Biochemist: The target is a phage tail terminator family protein from Paenibacillus: MIETLNGIKGKLHELEPEIPIYNEQVGEGNQGPAFLVMQIKSEQLNGLNGRYIRTTQYDVEYFPDLNSPSKIEDCRSMGERLYEALAFINVNGQIRAKAMSYEIINRVLHFHVNFTVTLFEEKPVEPKMQKLEEEVRT

The starting minibinder is: SEEEREEIKRELYRLAEEFDEIVDRLEALAKKLGGKAGKRIIRALGFAEIAMSRITARLLRALN

Backbone model:
Amino acid sequence: MIETLNGIKGKLHELEPEIPIYNEQVGEGNQGPAFLVMQIKSEQLNGLNGRYIRTTQYDVEYFPDLNSPSKIEDCRSMGERLYEALAFINVNGQIRAKAMSYEIINRVLHFHVNFTVTLFEEKPVEPKMQKLEEEVRT
Amino acid sequence: SEEEREEIKRELYRLAEEFDEIVDRLEALAKKLGGKAGKRIIRALGFAEIAMSRITARLLRALN
């Protein structure tokens, strides 16, 4: 499931349509607030019949306006708003966040959120001469 | 060890706090300088704080 990132971005845009969202680094000309979103951890638990569970952790960073006199409060307020905004995201249906937390470091918000999805392995196309499909099929 | 990891975490938070204090002092000097040069310096300090925050967060994650 690669669209969890897009689901997060969608909720951030809904919350603050004017705040740019970056993936790697904040644009050098940006002096206003910004979000930066990236996946920081991915875990996979393999199950039977090609089923597996993937849990991904994202870091949502919020950078207040560079000239704000109240950056720590801006971060705290945004952290509380993100608990509500990211509780559910839309990725081919609604997914609920499994865990959320935030901390403020150097007057920047670091918001952590986990999502878990159940996925199924795609079956390879097998040659006629060699079939083990009963052992790998669900 | 777990004790060593916690000690390193505490030092990282302390350093982040000290960096903010340095930024505040430099901002005050940039405001006294004023003009376009002062504004450029204040913007650069804001980006420096962002960079420091991201470095600190990365180090904290590596300790988990």
């Amino acid at each position: 499931m690669i669209e969890t990132l897009n689901g997060i971005k969608g909720k951030l845009h809904e919350l603050e349509p004017e705040i740019p969202i970056y993936n790697e680094q904040v644009g050098e000309g940006n002096q206003g607030p910004a979000f930066l979103v990236m996946q920081i951890k991915s875990e996979q638990l393999n199950g039977l019949n090609g089923r597996y569970i993937r849990t991904t952790q994202y870091d949502v960073e919020y950078f207040p306006d560079l000239n704000s006199p109240s950056k720590i409060e801006d971060c705290r307020s945004m952290g509380e708003r993100l608990y509500e905004a990211l509780a559910f995201i839309n990725v081919n249906g609604q997914i609920r966040a499994k865990a959320m937390s935030y901390e403020i470091i150097n007057r920047v918000l670091h918001f952590h959120v986990n999502f878990t999805v159940t996925l199924f392995e795609e079956k390879p196309v097998e040659p006629k001469m060699q079939k083990l499909e009963e052992e790998v099929r669900t | 060890s777990e004790e060593e990891r916690e000690e390193i975490k505490r030092e990282l938070y302390r350093l982040a706090e000290e960096f903010d204090e340095i930024v505040d002092r430099l901002e005050a000097l940039a405001k006294k300088l004023g003009g376009k040069a002062g504004k450029r310096i204040i913007r650069a300090l804001g980006f420096a704080e962002i960079a420091m925050s991201r470095i600190t967060a990365r180090l904290l994650r590596a300790l988990n």

All structures and binding outcomes here are computed predictions, not measurements.

What does the first round, Asp24→Tyr with Glu49→Thr, do to the binder?

Structural biologist: Both original residues form salt bridges with target Arg107. The variant ranks worse, so the start remains the reference, our running best. Tyr24 only grazes Arg107, and Thr49 rests on target Asn106. Losing both charge pairs probably hurts.

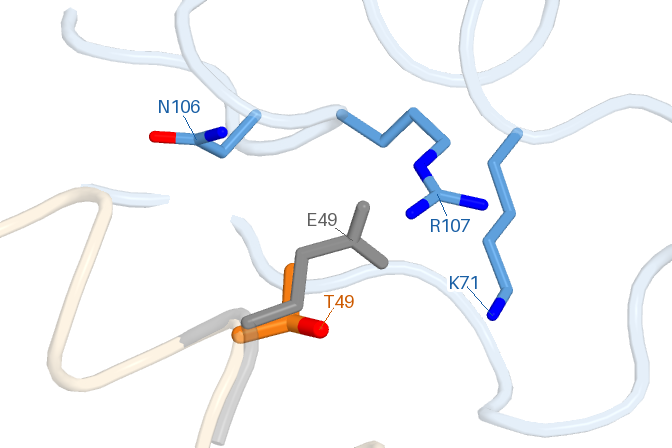
Glu49→Thr is shown with the old side chain gray, the new one orange, and target Lys71, Asn106 and Arg107 blue. Here and below, any dashes link polar atoms that lie close in one sampled model; the description keeps to bonds found in a majority of the models.

Biochemist: What about Glu11→Arg with Gly46→Tyr?

Structural biologist: Glu11 has no steady partner, and Gly46 just brushes target Leu66. The pair is predicted to be beneficial and joins the reference. Tyr46 lies against target Gln31 and Leu66 and hydrogen-bonds to the backbone of Gly32 and Pro64. Arg11 makes no lasting contact, so tyrosine is the likelier contributor, though it isn't tested alone.

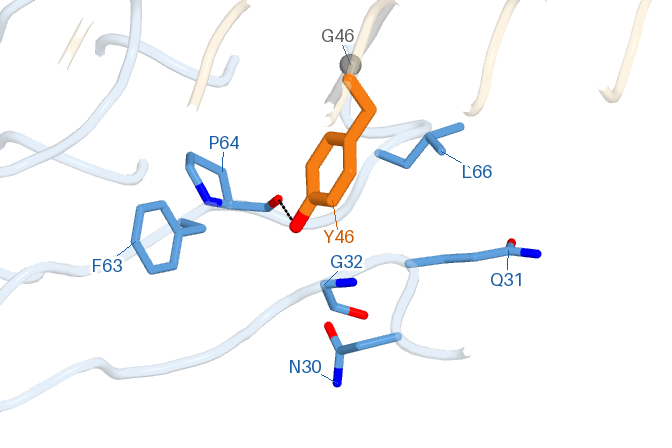
Gly46→Tyr is shown with target Gln31, Gly32, Pro64 and Leu66.

Biochemist: And Tyr13→Phe, Ala16→Phe and Arg54→Leu?

Structural biologist: Tyr13 hydrogen-bonds to target Glu103, and Ala16's backbone to Asn106. Arg54 pairs with target Glu61, touches Leu36 and bonds to Glu24's backbone. This variant ranks far worse and is dropped. The model cannot place it reliably, so blaming lost polar bonds or crowding is conjecture.

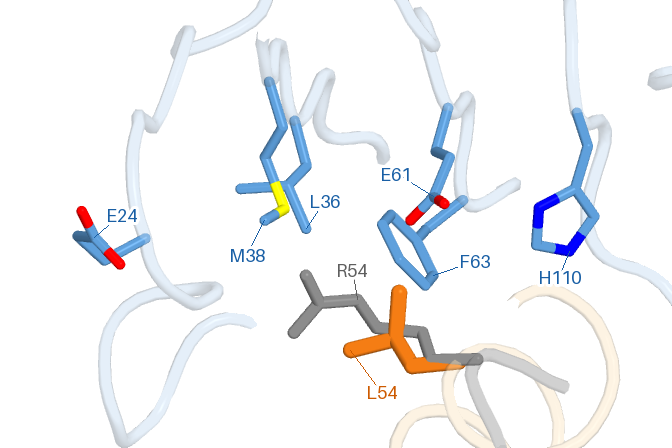
Arg54→Leu is shown with target Glu24, Leu36 and Glu61.

Biochemist: How do Asp20→Tyr, Tyr46→Phe and Phe47→Tyr fare?

Structural biologist: Asp20 hydrogen-bonds to target Asn106, Tyr46 bonds to loop backbone, and Phe47 touches target Val26 and Glu28. Predicted binding is much weaker, and the reference stays. Tyr47 reaches the backbone of target Gly29 and Asn30, but that apparently cannot replace the hydrogen bonds lost at binder positions 20 and 46.

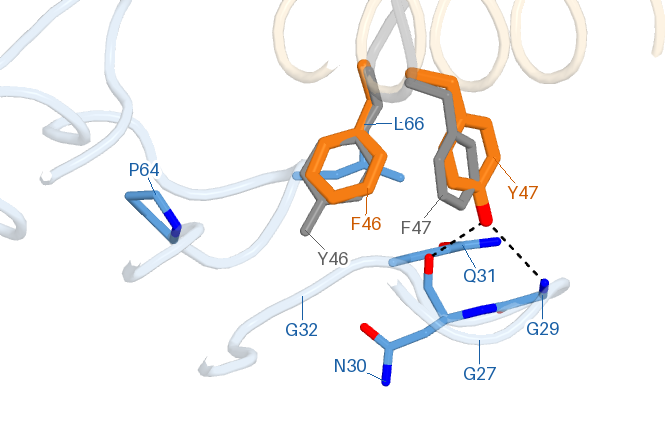
Tyr46→Phe and Phe47→Tyr are shown with target Gly29, Asn30, Gln31 and Leu66.

Biochemist: What happens with Glu49→Met and Thr56→Ile?

Structural biologist: Glu49 now only skims target Asn106 and Arg107, while Thr56 sits against Ile105. The design ranks better and becomes the reference. Met49 settles on target Asn106, and Ile56 keeps the Ile105 contact. Isoleucine plausibly suits that nonpolar neighbor better, but either mutation could be responsible.

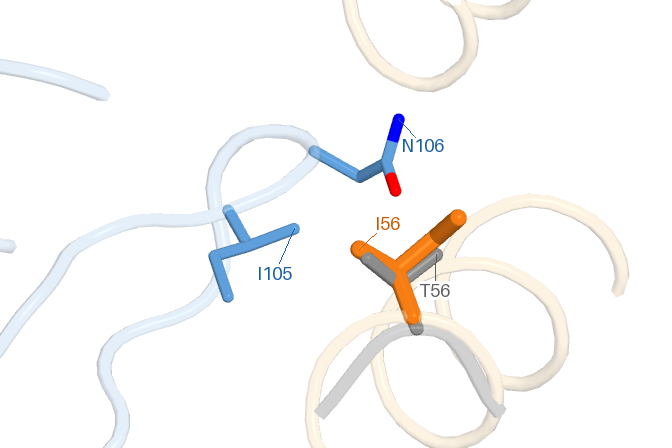
Thr56→Ile is shown with target Ile105 and Asn106.

Biochemist: And Ile50→Arg with Ala57→Ser?

Structural biologist: Ile50 contacts target Phe63, and Ala57 target His110. The pair is predicted to be deleterious and isn't kept. Arg50 lies against target Val26 and Phe63 without hydrogen bonds, perhaps leaving its charge unsatisfied. Ser57 bonds to target Glu103, while binder Tyr13 loses that partner.

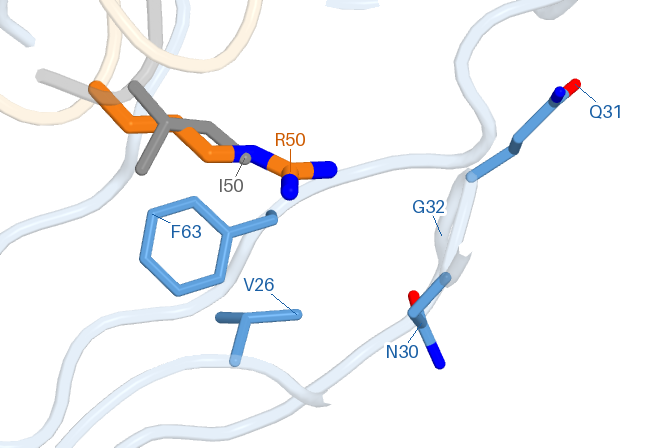
Ile50→Arg is shown with target Val26 and Phe63.

Biochemist: What about Phe19→Trp with Ile42→Leu?

Structural biologist: Phe19 grazes target Asn106, and Ile42 leans on target Leu66. By the model, this design is much less likely to bind, so it is discarded. Trp19 adds no contact, Leu42 hardly reaches Leu66, and binder Tyr46 trades its bond to target Pro64 for one to Asn30. These small shifts don't readily explain the large drop.

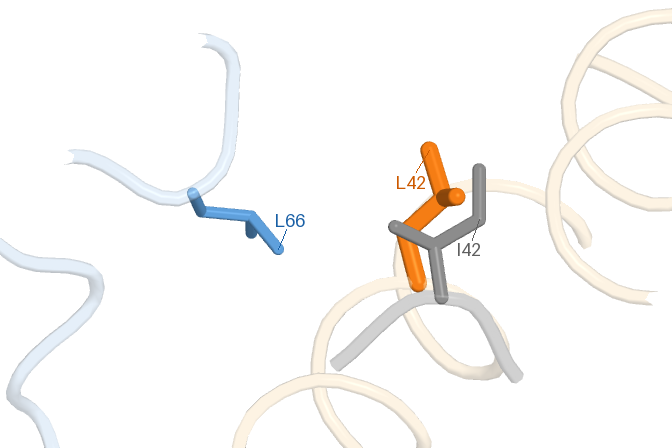
Ile42→Leu is shown with target Leu66.

Biochemist: How about Asp20→Glu and Met52→Arg?

Structural biologist: Asp20 bonds to target Asn106 and touches Arg107; Met52 brushes Asn106. The result ranks far worse, and the reference holds. Glu20 bonds to Asn106's backbone instead, Arg52 gains nothing, and binder Ser53 loses its bonds to target Ile105 and Asn106. The longer acid may disturb this loop's fit, or target Arg107 may repel the added arginine.

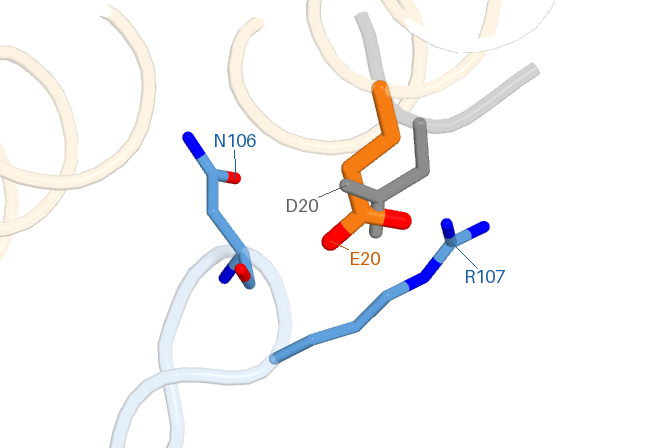
Asp20→Glu is shown with target Asn106 and Arg107.

Biochemist: And Asp24→Ile, Arg43→Gln and Ala57→Ile?

Structural biologist: Asp24 pairs with target Arg107, Arg43 bonds to the backbone of target Glu28 and Gly29, and Ala57 touches His110. The trio is predicted to bind much more weakly and is dropped. Ile57 adds contacts with target Glu103 and Ile105, but Ile24 and Gln43 scarcely engage. The lost polar links probably outweigh the extra packing.

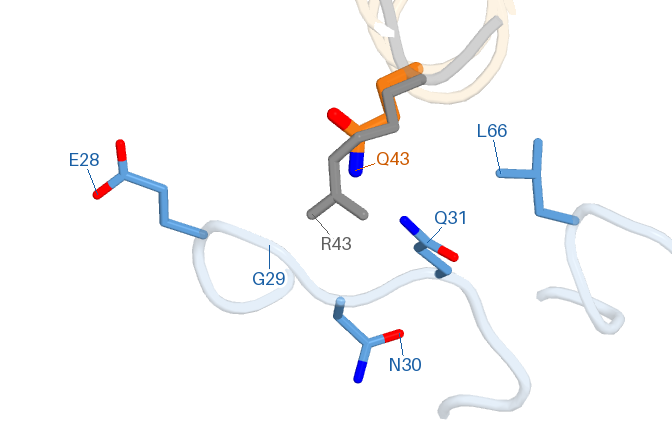
Arg43→Gln is shown with target Glu28, Gly29 and Gln31.

Biochemist: What do Phe47→Leu and Leu60→Gln do?

Structural biologist: Phe47 rests on target Val26 and Glu28, while Leu60 skims target Glu103 and Ile105. The variant ranks worse and is set aside. Neither replacement holds a contact, suggesting that leucine lacks the ring's reach.

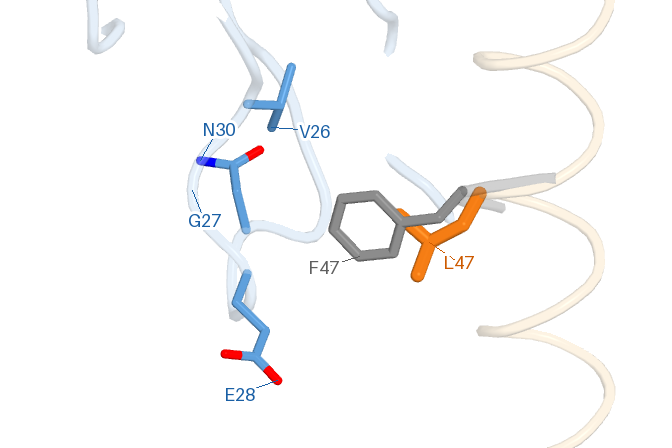
Phe47→Leu is shown with target Val26 and Glu28.

Biochemist: What about Tyr13→Arg, Met49→Gln and Ile50→Arg?

Structural biologist: The old residues meet target Glu103, Asn106 and Phe63, respectively. This design is predicted to bind more tightly and becomes the reference. Arg13 forms a salt bridge with Glu103, while Gln49 makes only glancing contacts. Arg50 lies against target Phe63 and Leu66 and bonds to the backbone of Asn30, Gly32 and Pro64. Backbone carbonyls suit arginine's hydrogen-bond donors, and those bonds were absent in its earlier round, so its value seems to depend on the accompanying mutations.

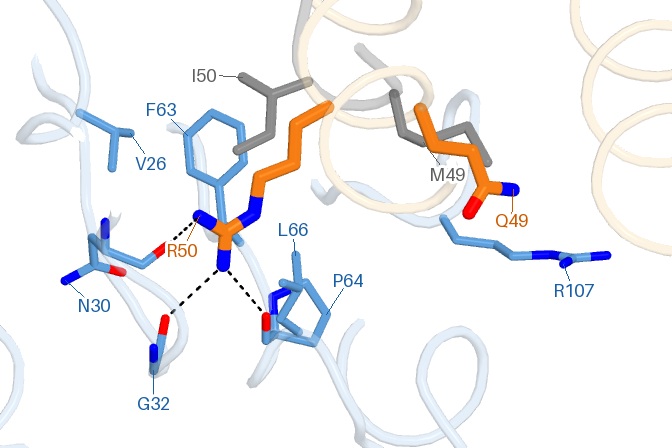
Ile50→Arg and Met49→Gln are shown with target Asn30, Gly32, Phe63, Pro64 and Arg107.

Biochemist: And Ala16→Leu with Phe47→Met?

Structural biologist: Ala16's backbone bonds to target Asn106, and Phe47 now covers target Gly29, Asn30 and Leu66. The pair is predicted to be strongly deleterious and isn't kept. No dependable pose emerges, as when alanine became phenylalanine, hinting that binder position 16 has little room.

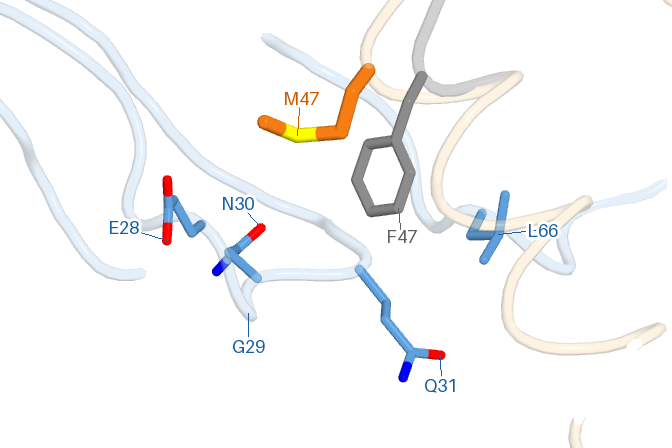
Phe47→Met is shown with target Gly29, Asn30 and Leu66.

Biochemist: How do Asp20→Ile, Phe47→Asn and Arg61→Leu fare?

Structural biologist: Asp20 bonds to target Asn106, Phe47 covers those same loops, and Arg61 touches target Ile40 and pairs with Asp59. The design ranks far worse, leaving the reference unchanged. The binder shifts: Ile20 keeps contact without the hydrogen bond, Asn47 disengages, and Leu61 meets target His112 instead. Any of these losses could matter.

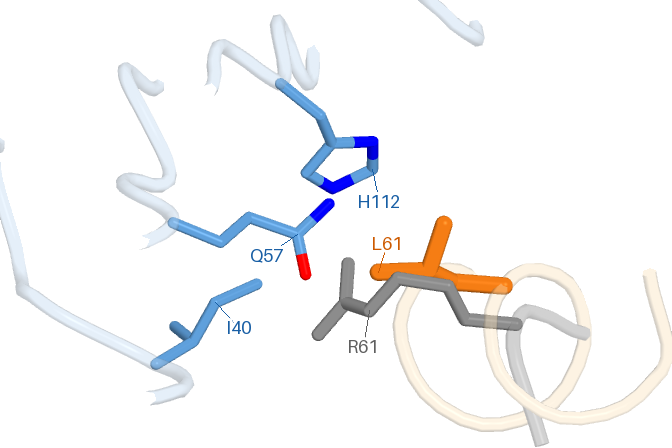
Arg61→Leu is shown with target Ile40, Gln57 and His112, the old binder overlaid on the new pose.

Biochemist: What happens with Arg13→His and Ala57→Phe?

Structural biologist: Arg13 pairs with target Glu103, and Ala57 touches target His110. The change is predicted to be neutral, so the reference stays. His13 hydrogen-bonds to Glu103, and Phe57 spreads over target Asp59, Ile105, His110 and His112. Binder Arg61 loses its salt bridge, so gains and losses may cancel.

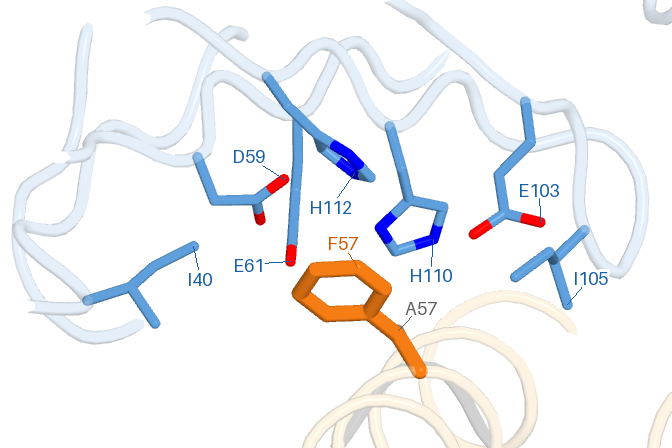
Ala57→Phe is shown with target Asp59, Ile105, His110 and His112.

Biochemist: And Gln49→Tyr with Leu60→Phe?

Structural biologist: Gln49 lightly touches target Lys71, Asn106 and Arg107, as Leu60 does Glu103 and Ile105. The model finds this variant far less likely to bind, and it is dropped. The rings may crowd the interface, but there is no reliable pose to show it.

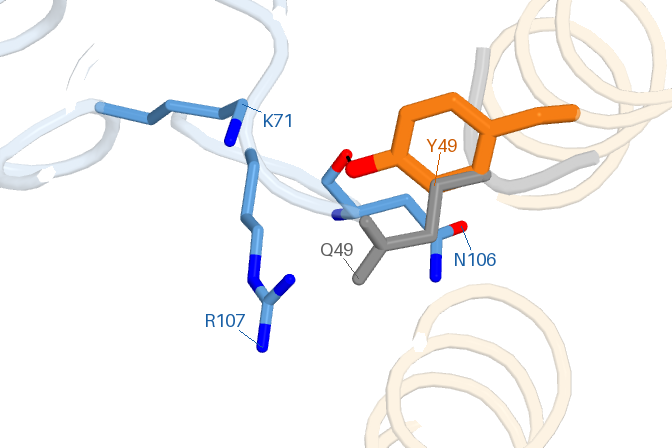
Gln49→Tyr is shown with target Lys71, Asn106 and Arg107.

Biochemist: What about Arg13→Tyr and Arg50→His?

Structural biologist: Arg13 pairs with target Glu103, and Arg50 bonds to the target's loop backbone. The variant ranks far worse and isn't retained. Tyr13 still bonds to Glu103, but His50 keeps only target Phe63, and binder Phe47 loses its loop contacts. Binder Tyr46 regains its backbone bonds, apparently without making up for arginine's reach.

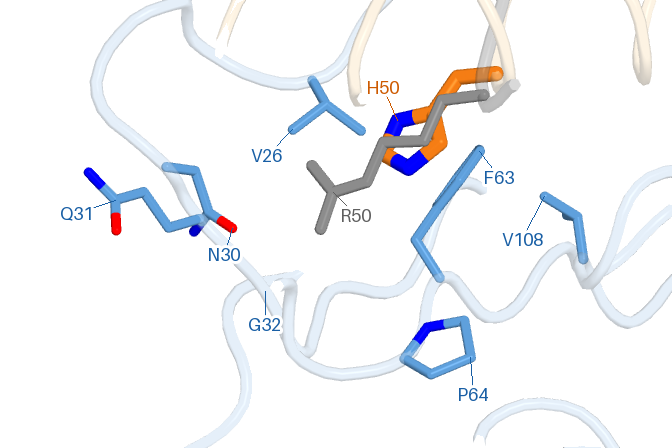
Arg50→His is shown with target Asn30, Gly32, Phe63 and Pro64.

Biochemist: And Arg50→Val, Leu60→Met and Arg61→Val?

Structural biologist: Arg50 holds the target loops, Leu60 skims target Glu103 and Ile105, and Arg61 pairs with Asp59. Predicted binding is much weaker, so the reference stands. Val50 touches only target Phe63, Met60 has no steady partner, and Val61 grazes target His112. Losing both arginines' polar bonds is the likely cost.

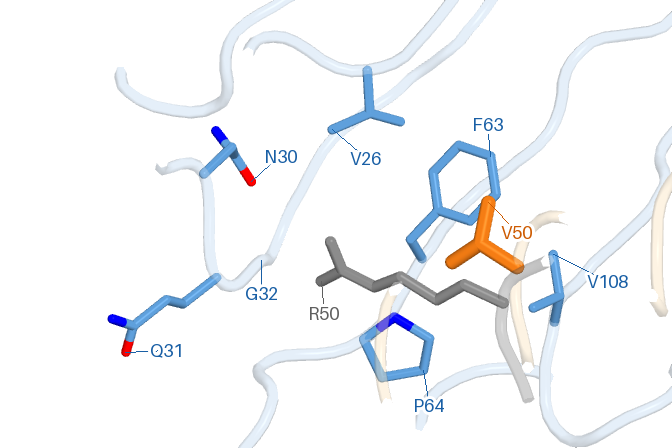
Arg50→Val is shown with target Asn30, Gly32, Phe63 and Pro64.

Biochemist: Which design is best overall?

Structural biologist: The reference from round eleven, which ranks far better than the start and has a confidently predicted interface. It carries Glu11→Arg, Tyr13→Arg, Gly46→Tyr, Glu49→Gln, Ile50→Arg and Thr56→Ile: SEEEREEIKRRLRRLAEEFDEIVDRLEALAKKLGGKAGKRIIRALYFAQRAMSRIIARLLRALN

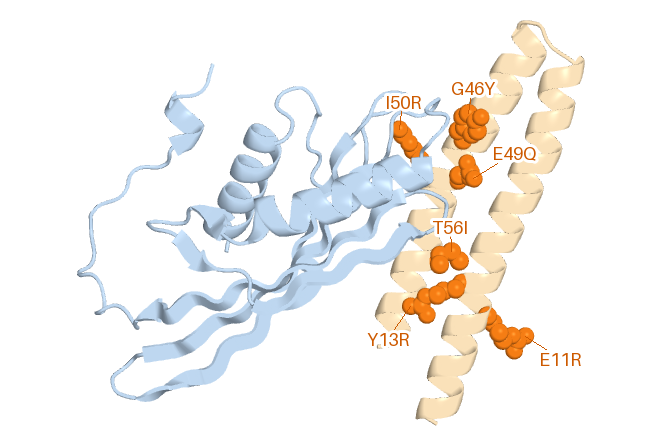
The final complex shows the target pale blue, the binder pale orange, and side chains differing from the start as orange spheres.

Biochemist: So what does this target want from a binder?

Structural biologist: The predictions favor matched charges: binder Arg13, Arg54 and Arg61 opposite target Glu103, Glu61 and Asp59, and binder Asp24 opposite target Arg107. Around target Asn106, they favor compact hydrogen-bonding partners: binder Asp20, Ser53 and the backbone of Ala16, with nonpolar Ile56 against neighboring target Ile105. The target loops around Asn30 and Leu66 suit aromatic residues at binder positions 46 and 47, alongside Arg43 and an Arg50 that can reach backbone carbonyls.

Binder position 57 can accept a ring, at least alongside His13. The predictions argue against bulk at 16, paired rings at 49 and 60, replacing Asp20 or Phe47, and shortening the arginines at 43, 50, 54 or 61. Every round combines mutations, so these single-position preferences remain inferences.